# Fitting a minibinder to ribosomal protein bL21

The binder covers a surface of strands and adjoining loops on large ribosomal subunit protein bL21 from Natranaerobius thermophilus. Valines and leucines lie there among tyrosines and charged side chains.

Target sequence: MYAVIETGGKQYKVSEGDVLEIEKLSQETEEQVTFDKVLLVKDDENVKVGTPVLEEAQVEGTVLEHGKGEKVTVFKYKPKKNYRRKQGHRQPFSKVKIDKIKLNG

The starting design is a helical minibinder of 88 residues: GAEEIEAIADAVEEYADGATNLVIKEFGKTIARMSIKYAREGKLKSGSPEALKILANLRQLIRIAKQHPGYDDLIEALEELKEAVEAQ

Every structure and every effect on binding described here comes from computation, not experiment. Each variant is made from the incumbent, the best design so far, and compared with it. Target residues are always labelled as such; all others belong to the binder.

## T30Q and K53I

Q: What happens with T30Q in helix 2 and K53I in helix 3?

A: The pair is predicted to be deleterious, so the starting design stays. T30 rests against target K42 and V47, whereas glutamine keeps only the lysine contact. Isoleucine cannot replace the hydrogen bond from K53 to target N46. Either loss could be responsible.

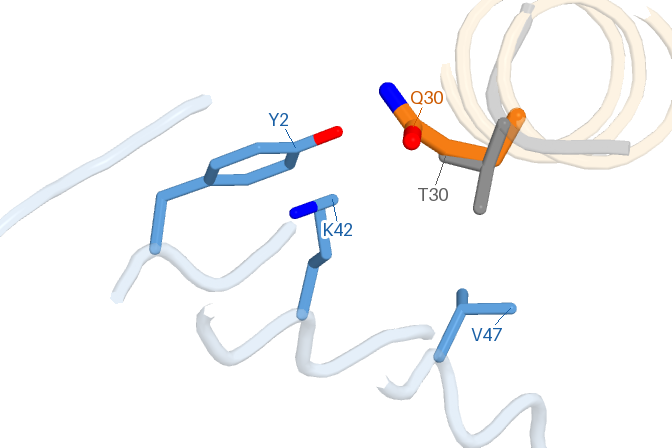
T30Q, with the old side chain in gray, the new one in orange, and target Y2, K42 and V47 in blue. Throughout, dashed lines are the polar contacts of just the one model drawn; the discussion ignores those that don't recur across predictions.

## E26I and F27M

Q: How does helix 2 respond to E26I with F27M?

A: The predicted effect is strongly deleterious. E26 forms a hydrogen bond to target Y2 and a salt bridge to target K13; isoleucine gives up both and lies against target Y2, L40 and K42. F27 covers target V47 and V49, but methionine reaches only the latter. Added packing, including Q60 against target V49 and T51, apparently cannot compensate.

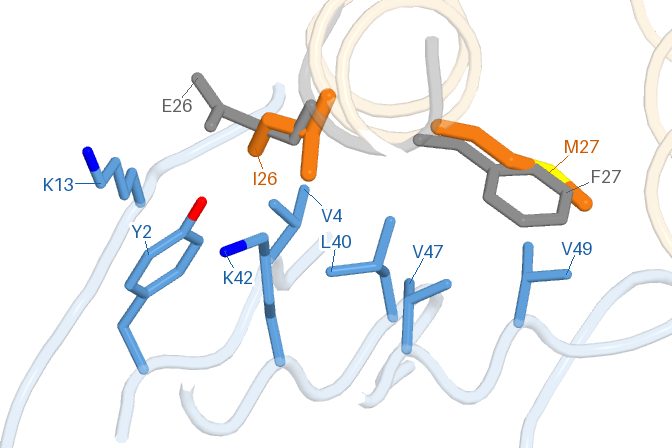
E26I and F27M beside target Y2, V4, K13, L40, K42, V47 and V49.

## Y38W and N57H

Q: What comes of Y38W in helix 2 with N57H in helix 3?

A: This variant is predicted to be beneficial and becomes the incumbent. Asparagine only grazes target V47, while the histidine ring settles against it. Position 38 has no lasting target contact before or after. The ring's fit is a plausible explanation, although the two substitutions are not separated here.

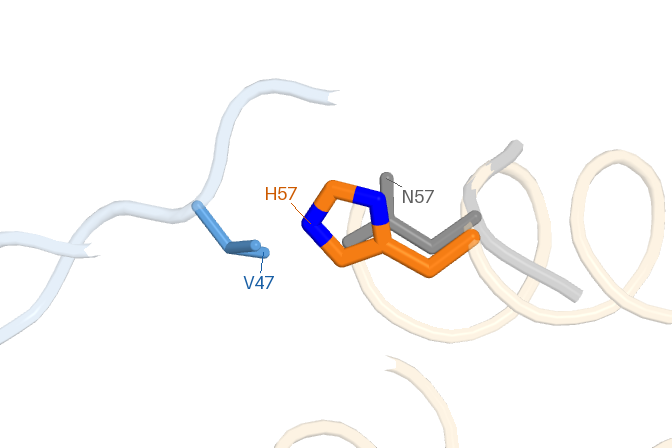
N57H beside target V47.

## H57Q

Q: What does H57Q, which exchanges that ring for a flexible amide, do?

A: It is predicted to be neutral, and H57 stays. Glutamine hardly reaches target V47. The K37 salt bridge to target E45 also goes, as do hydrogen bonds from K53 and Q60 to the backbone of target E45 and V49, respectively. The contacts do not explain why these losses are tolerated.

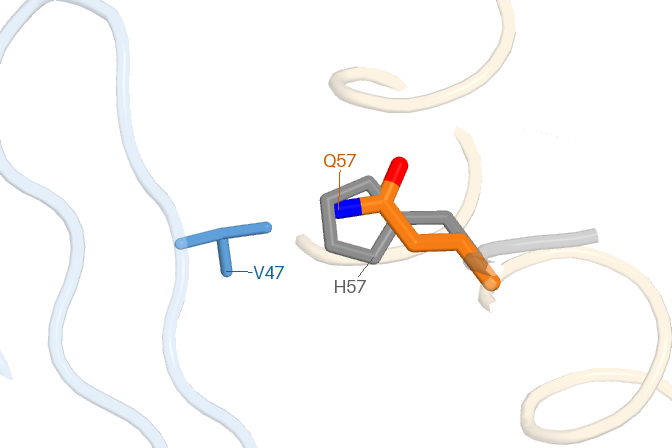
H57Q beside target V47.

## D17E and E50D

Q: What follows from swapping acids through D17E in helix 1 and E50D in helix 3?

A: The prediction is neutral, and neither is kept. Both positions retain their charge and lack steady target contact. Elsewhere, K53 loses its hydrogen bonds and K29 nears the like charge of target K13, while L22 and K37 gain packing. These shifts may be minor or may cancel.

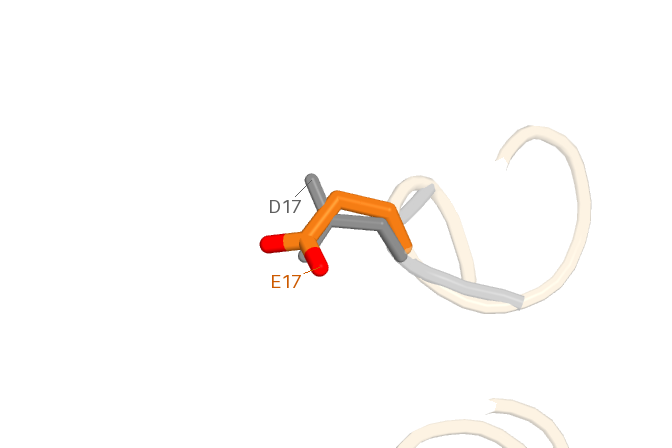
D17E, with no target residue near enough to draw.

## H57E and H68R

Q: How does the design fare with H57E in helix 3 and H68R in a loop?

A: Together they are predicted to be deleterious. Glutamate largely loses histidine's contact with target V47, and the bonds from K53 and Q60 to the target backbone disappear. Position 68 makes no steady contact either way. Since glutamine tolerates similar losses, a negative charge beside valine may be the problem, though H68R could contribute.

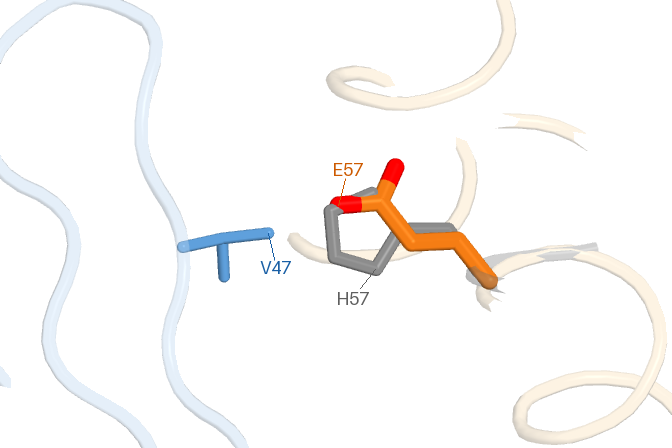
H57E beside target V47.

## M34L

Q: What is the effect of M34L in helix 2?

A: It is predicted to be slightly beneficial and is carried forward. Methionine only brushes target E45, whereas leucine packs against it. Glutamate has nonpolar carbons below its charged tip, and the branched, less flexible leucine may fit them better.

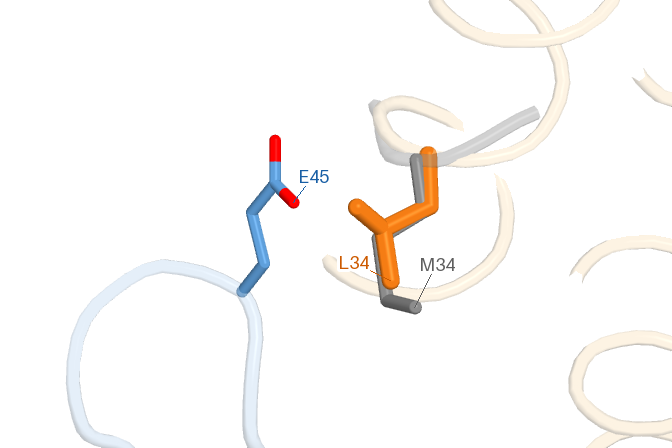
M34L beside target E45.

## T20P and L34M

Q: What if T20P, in the loop before helix 2, accompanies the reversal L34M?

A: The combination comes out neutral in the prediction, so the incumbent stands. Threonine and proline both just skim target Q11, and methionine loosens the contact with target E45. Leucine's small advantage may be offset by proline or too slight to show here.

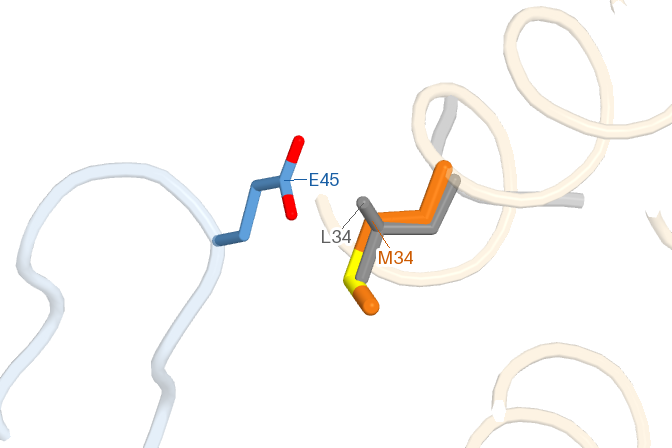
L34M beside target E45.

## V23W

Q: How does V23W, a larger side chain early in helix 2, turn out?

A: It is predicted to be strongly deleterious. Valine sits against target L39. Tryptophan spreads over target L39, L40, V49, G50 and P52 and adds a backbone hydrogen bond to target Q11, but L22 loses target V4 and Q60 loses its bond to target V49. The bulky ring probably disturbs how the helix sits, despite touching more of the target.

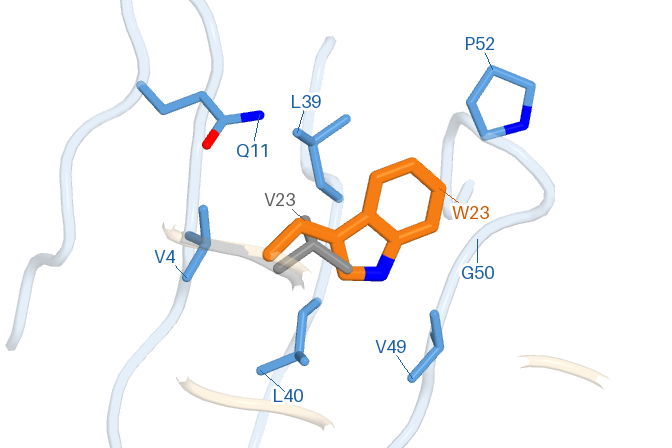
V23W among target V4, Q11, L39, L40, V49, G50 and P52.

## H57I

Q: What happens when H57I makes this helix 3 position purely hydrophobic?

A: A strongly deleterious effect is predicted. Isoleucine scarcely meets target V47, where histidine packs, although F27 gains contact with target L40 and I64 with target V49. Glutamine also loses this packing yet is tolerated, so isoleucine's branching near the backbone or its lack of polarity may be the cause.

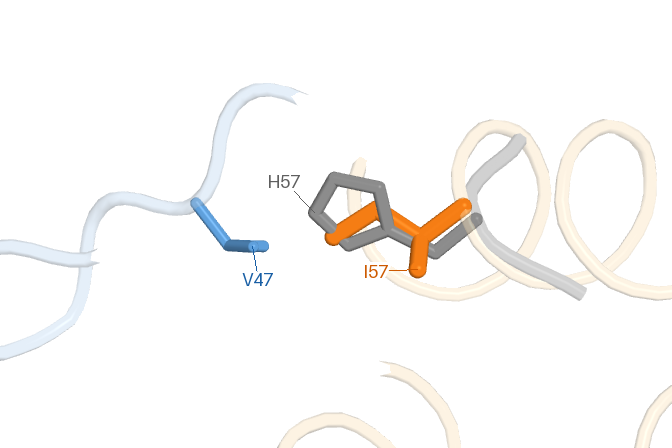
H57I beside target V47.

## V23Y and K37Y

Q: What do two tyrosines in helix 2, V23Y and K37Y, bring?

A: The pair is predicted to be strongly deleterious. In the incumbent, V23 meets target L39 and K37 forms a salt bridge with target E45. The variant cannot be placed reliably on the target, so its contacts are unknown. Crowding at position 23 would agree with V23W, but the lost charge may also matter.

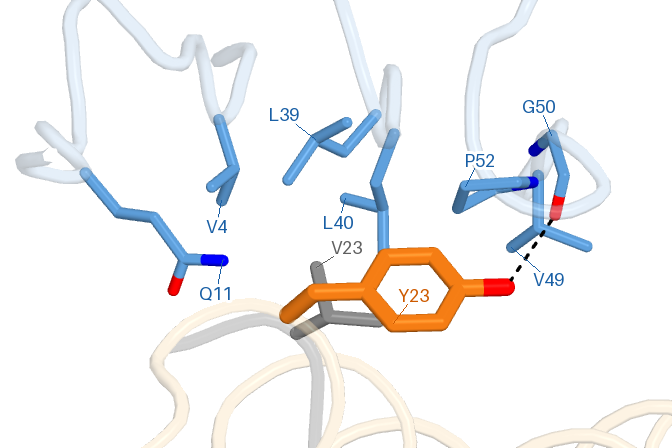
V23Y with target V4, Q11, L39, L40, V49, G50 and P52.

## F27L and K53T

Q: How do F27L in helix 2 and K53T in helix 3 compare with the incumbent?

A: They are predicted to be deleterious. Leucine still touches target V47 and V49, though it offers less surface than phenylalanine. The short threonine loses lysine's hydrogen bond to target N46, and Q60 loses its bond to target V49. Either substitution could carry the cost.

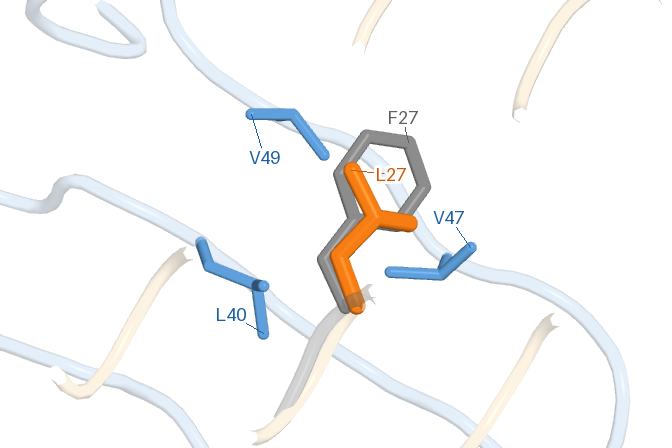
F27L beside target L40, V47 and V49.

## N21Y and L22V

Q: What results from N21Y and L22V, where the loop enters helix 2?

A: The prediction is strongly deleterious. Position 21 remains at the fringe of target Q11. Valine keeps leucine's contacts with target V4 and Q11, including the backbone hydrogen bond, but misses target Y12. E26 also loses its bond to target Y2, while V23 and F27 gain contacts. The shorter side chain may shift the helix, although N21Y cannot be excluded.

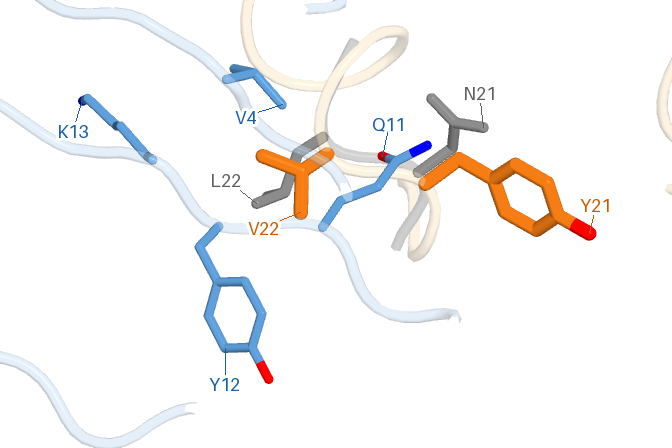
L22V and N21Y beside target V4, Q11, Y12 and K13.

## T20P and H57N

Q: What if the loop substitution T20P is paired with H57N, restoring the original asparagine?

A: This variant is predicted to be deleterious. Position 20 still only skims target Q11, while asparagine gives up most of the contact with target V47. Because T20P appears earlier in a neutral pair, H57N is the likelier cause.

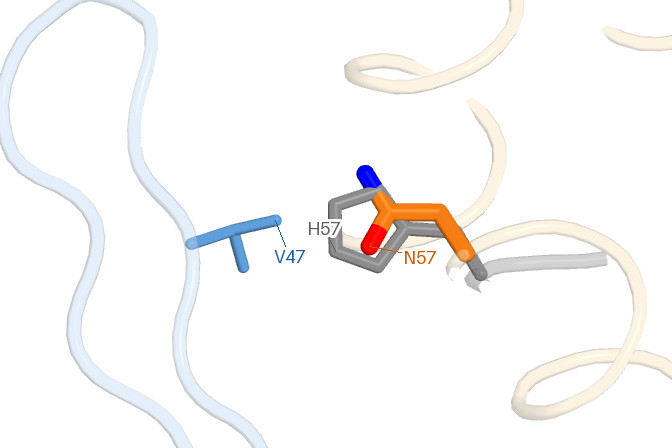
H57N beside target V47.

## N21T and K37N

Q: How does the binder take N21T in the loop with K37N in helix 2?

A: A deleterious effect is predicted. Position 21 stays marginal to target Q11, and the shorter, uncharged N37 loses the salt bridge to target E45. Hydrogen bonds from K53 to target N46 and from Q60 to target V49 also go, although V23 gains contacts. These polar losses may matter, but H57Q tolerates similar ones, so the explanation is incomplete.

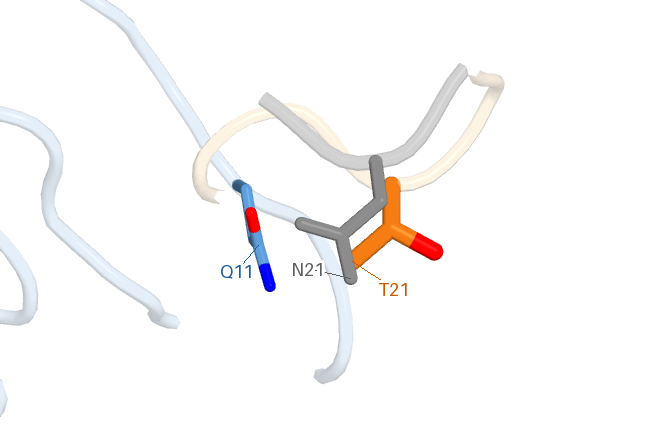
N21T beside target Q11.

## E14A and E83V

Q: What is the result of removing two acids through E14A in helix 1 and E83V in helix 4?

A: The pair is predicted to be slightly beneficial, and both join the incumbent. Neither position has steady target contact before or after, so the contacts do not explain the gain. An effect on overall charge or helix stability is possible.

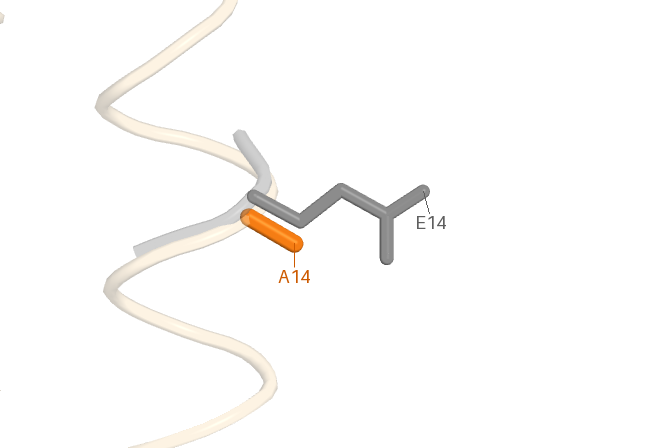
E14A, with no target residue near enough to draw.

## E50D and E76S

Q: What about E50D in helix 3 with E76S in helix 4?

A: These are predicted to be neutral and are not kept. Neither position engages the target in either form, although K53 loses its bond to the backbone of target E45. Removing a negative charge evidently does not always help.

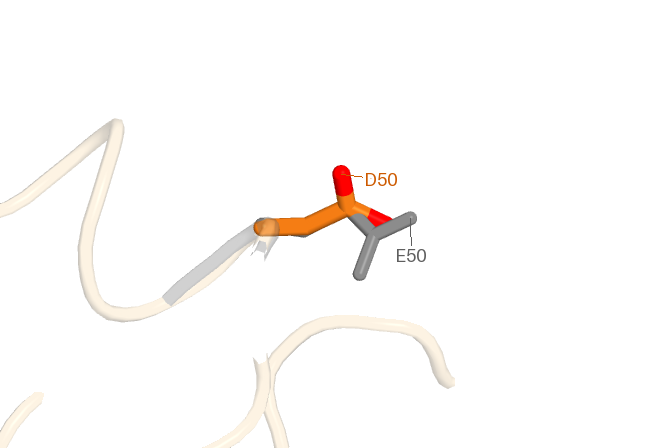
E50D, with no target residue close enough to show.

## A11E

Q: What does adding an acid to helix 1 through A11E do?

A: Its predicted effect is neutral, and the incumbent stays. Neither alanine nor glutamate holds a target contact. The bond from K53 to the backbone of target E45 again disappears without apparent cost, suggesting that it contributes little.

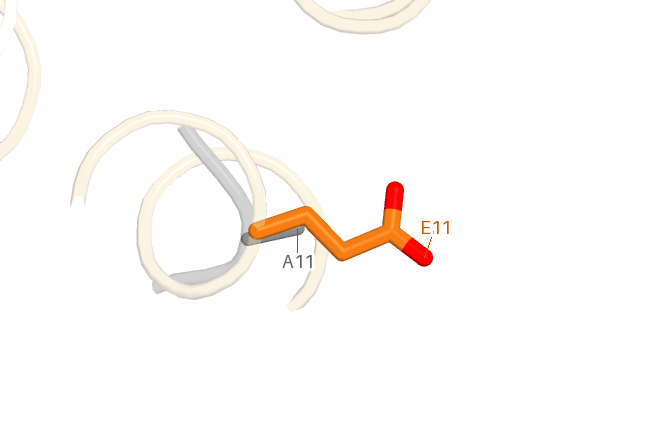
A11E, with no target residue close enough to show.

## The resulting design

The best design carries E14A, M34L, Y38W, N57H and E83V, a set predicted to be strongly beneficial relative to the start, and its interface is modelled with confidence.

Final sequence: GAEEIEAIADAVEAYADGATNLVIKEFGKTIARLSIKWAREGKLKSGSPEALKILAHLRQLIRIAKQHPGYDDLIEALEELKVAVEAQ

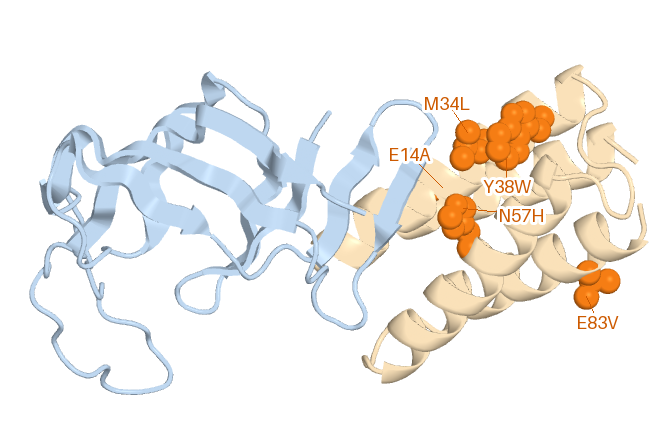
The whole final complex, with the target in pale blue, the binder in pale orange and the side chains that differ from the start as orange spheres.

## What this target wants from a binder

The predictions favor a closely fitted hydrophobic face on helix 2: leucine at 22 against target V4, Q11 and Y12, a small valine at 23 against target L39, and phenylalanine at 27 across target V47 and V49. Around it, they favor glutamate at 26 for target Y2 and K13, threonine at 30 for target K42 and V47, and leucine at 34 with lysine at 37 for target E45.

On helix 3, the favored arrangement has K53 bonding to target N46, H57 against target V47 and Q60 reaching the backbone of target V49. Glutamine is tolerated at 57.

The clearest things to avoid are tryptophan at 23 and isoleucine at 57, each predicted to be strongly deleterious alone. Paired substitutions also argue, less directly, against shortening L22, replacing E26, F27 or T30, removing the lysines at 37 and 53, and placing glutamate or asparagine at 57. On this surface, the predictions favor side chains of suitable size and polarity over those that simply touch more of the target.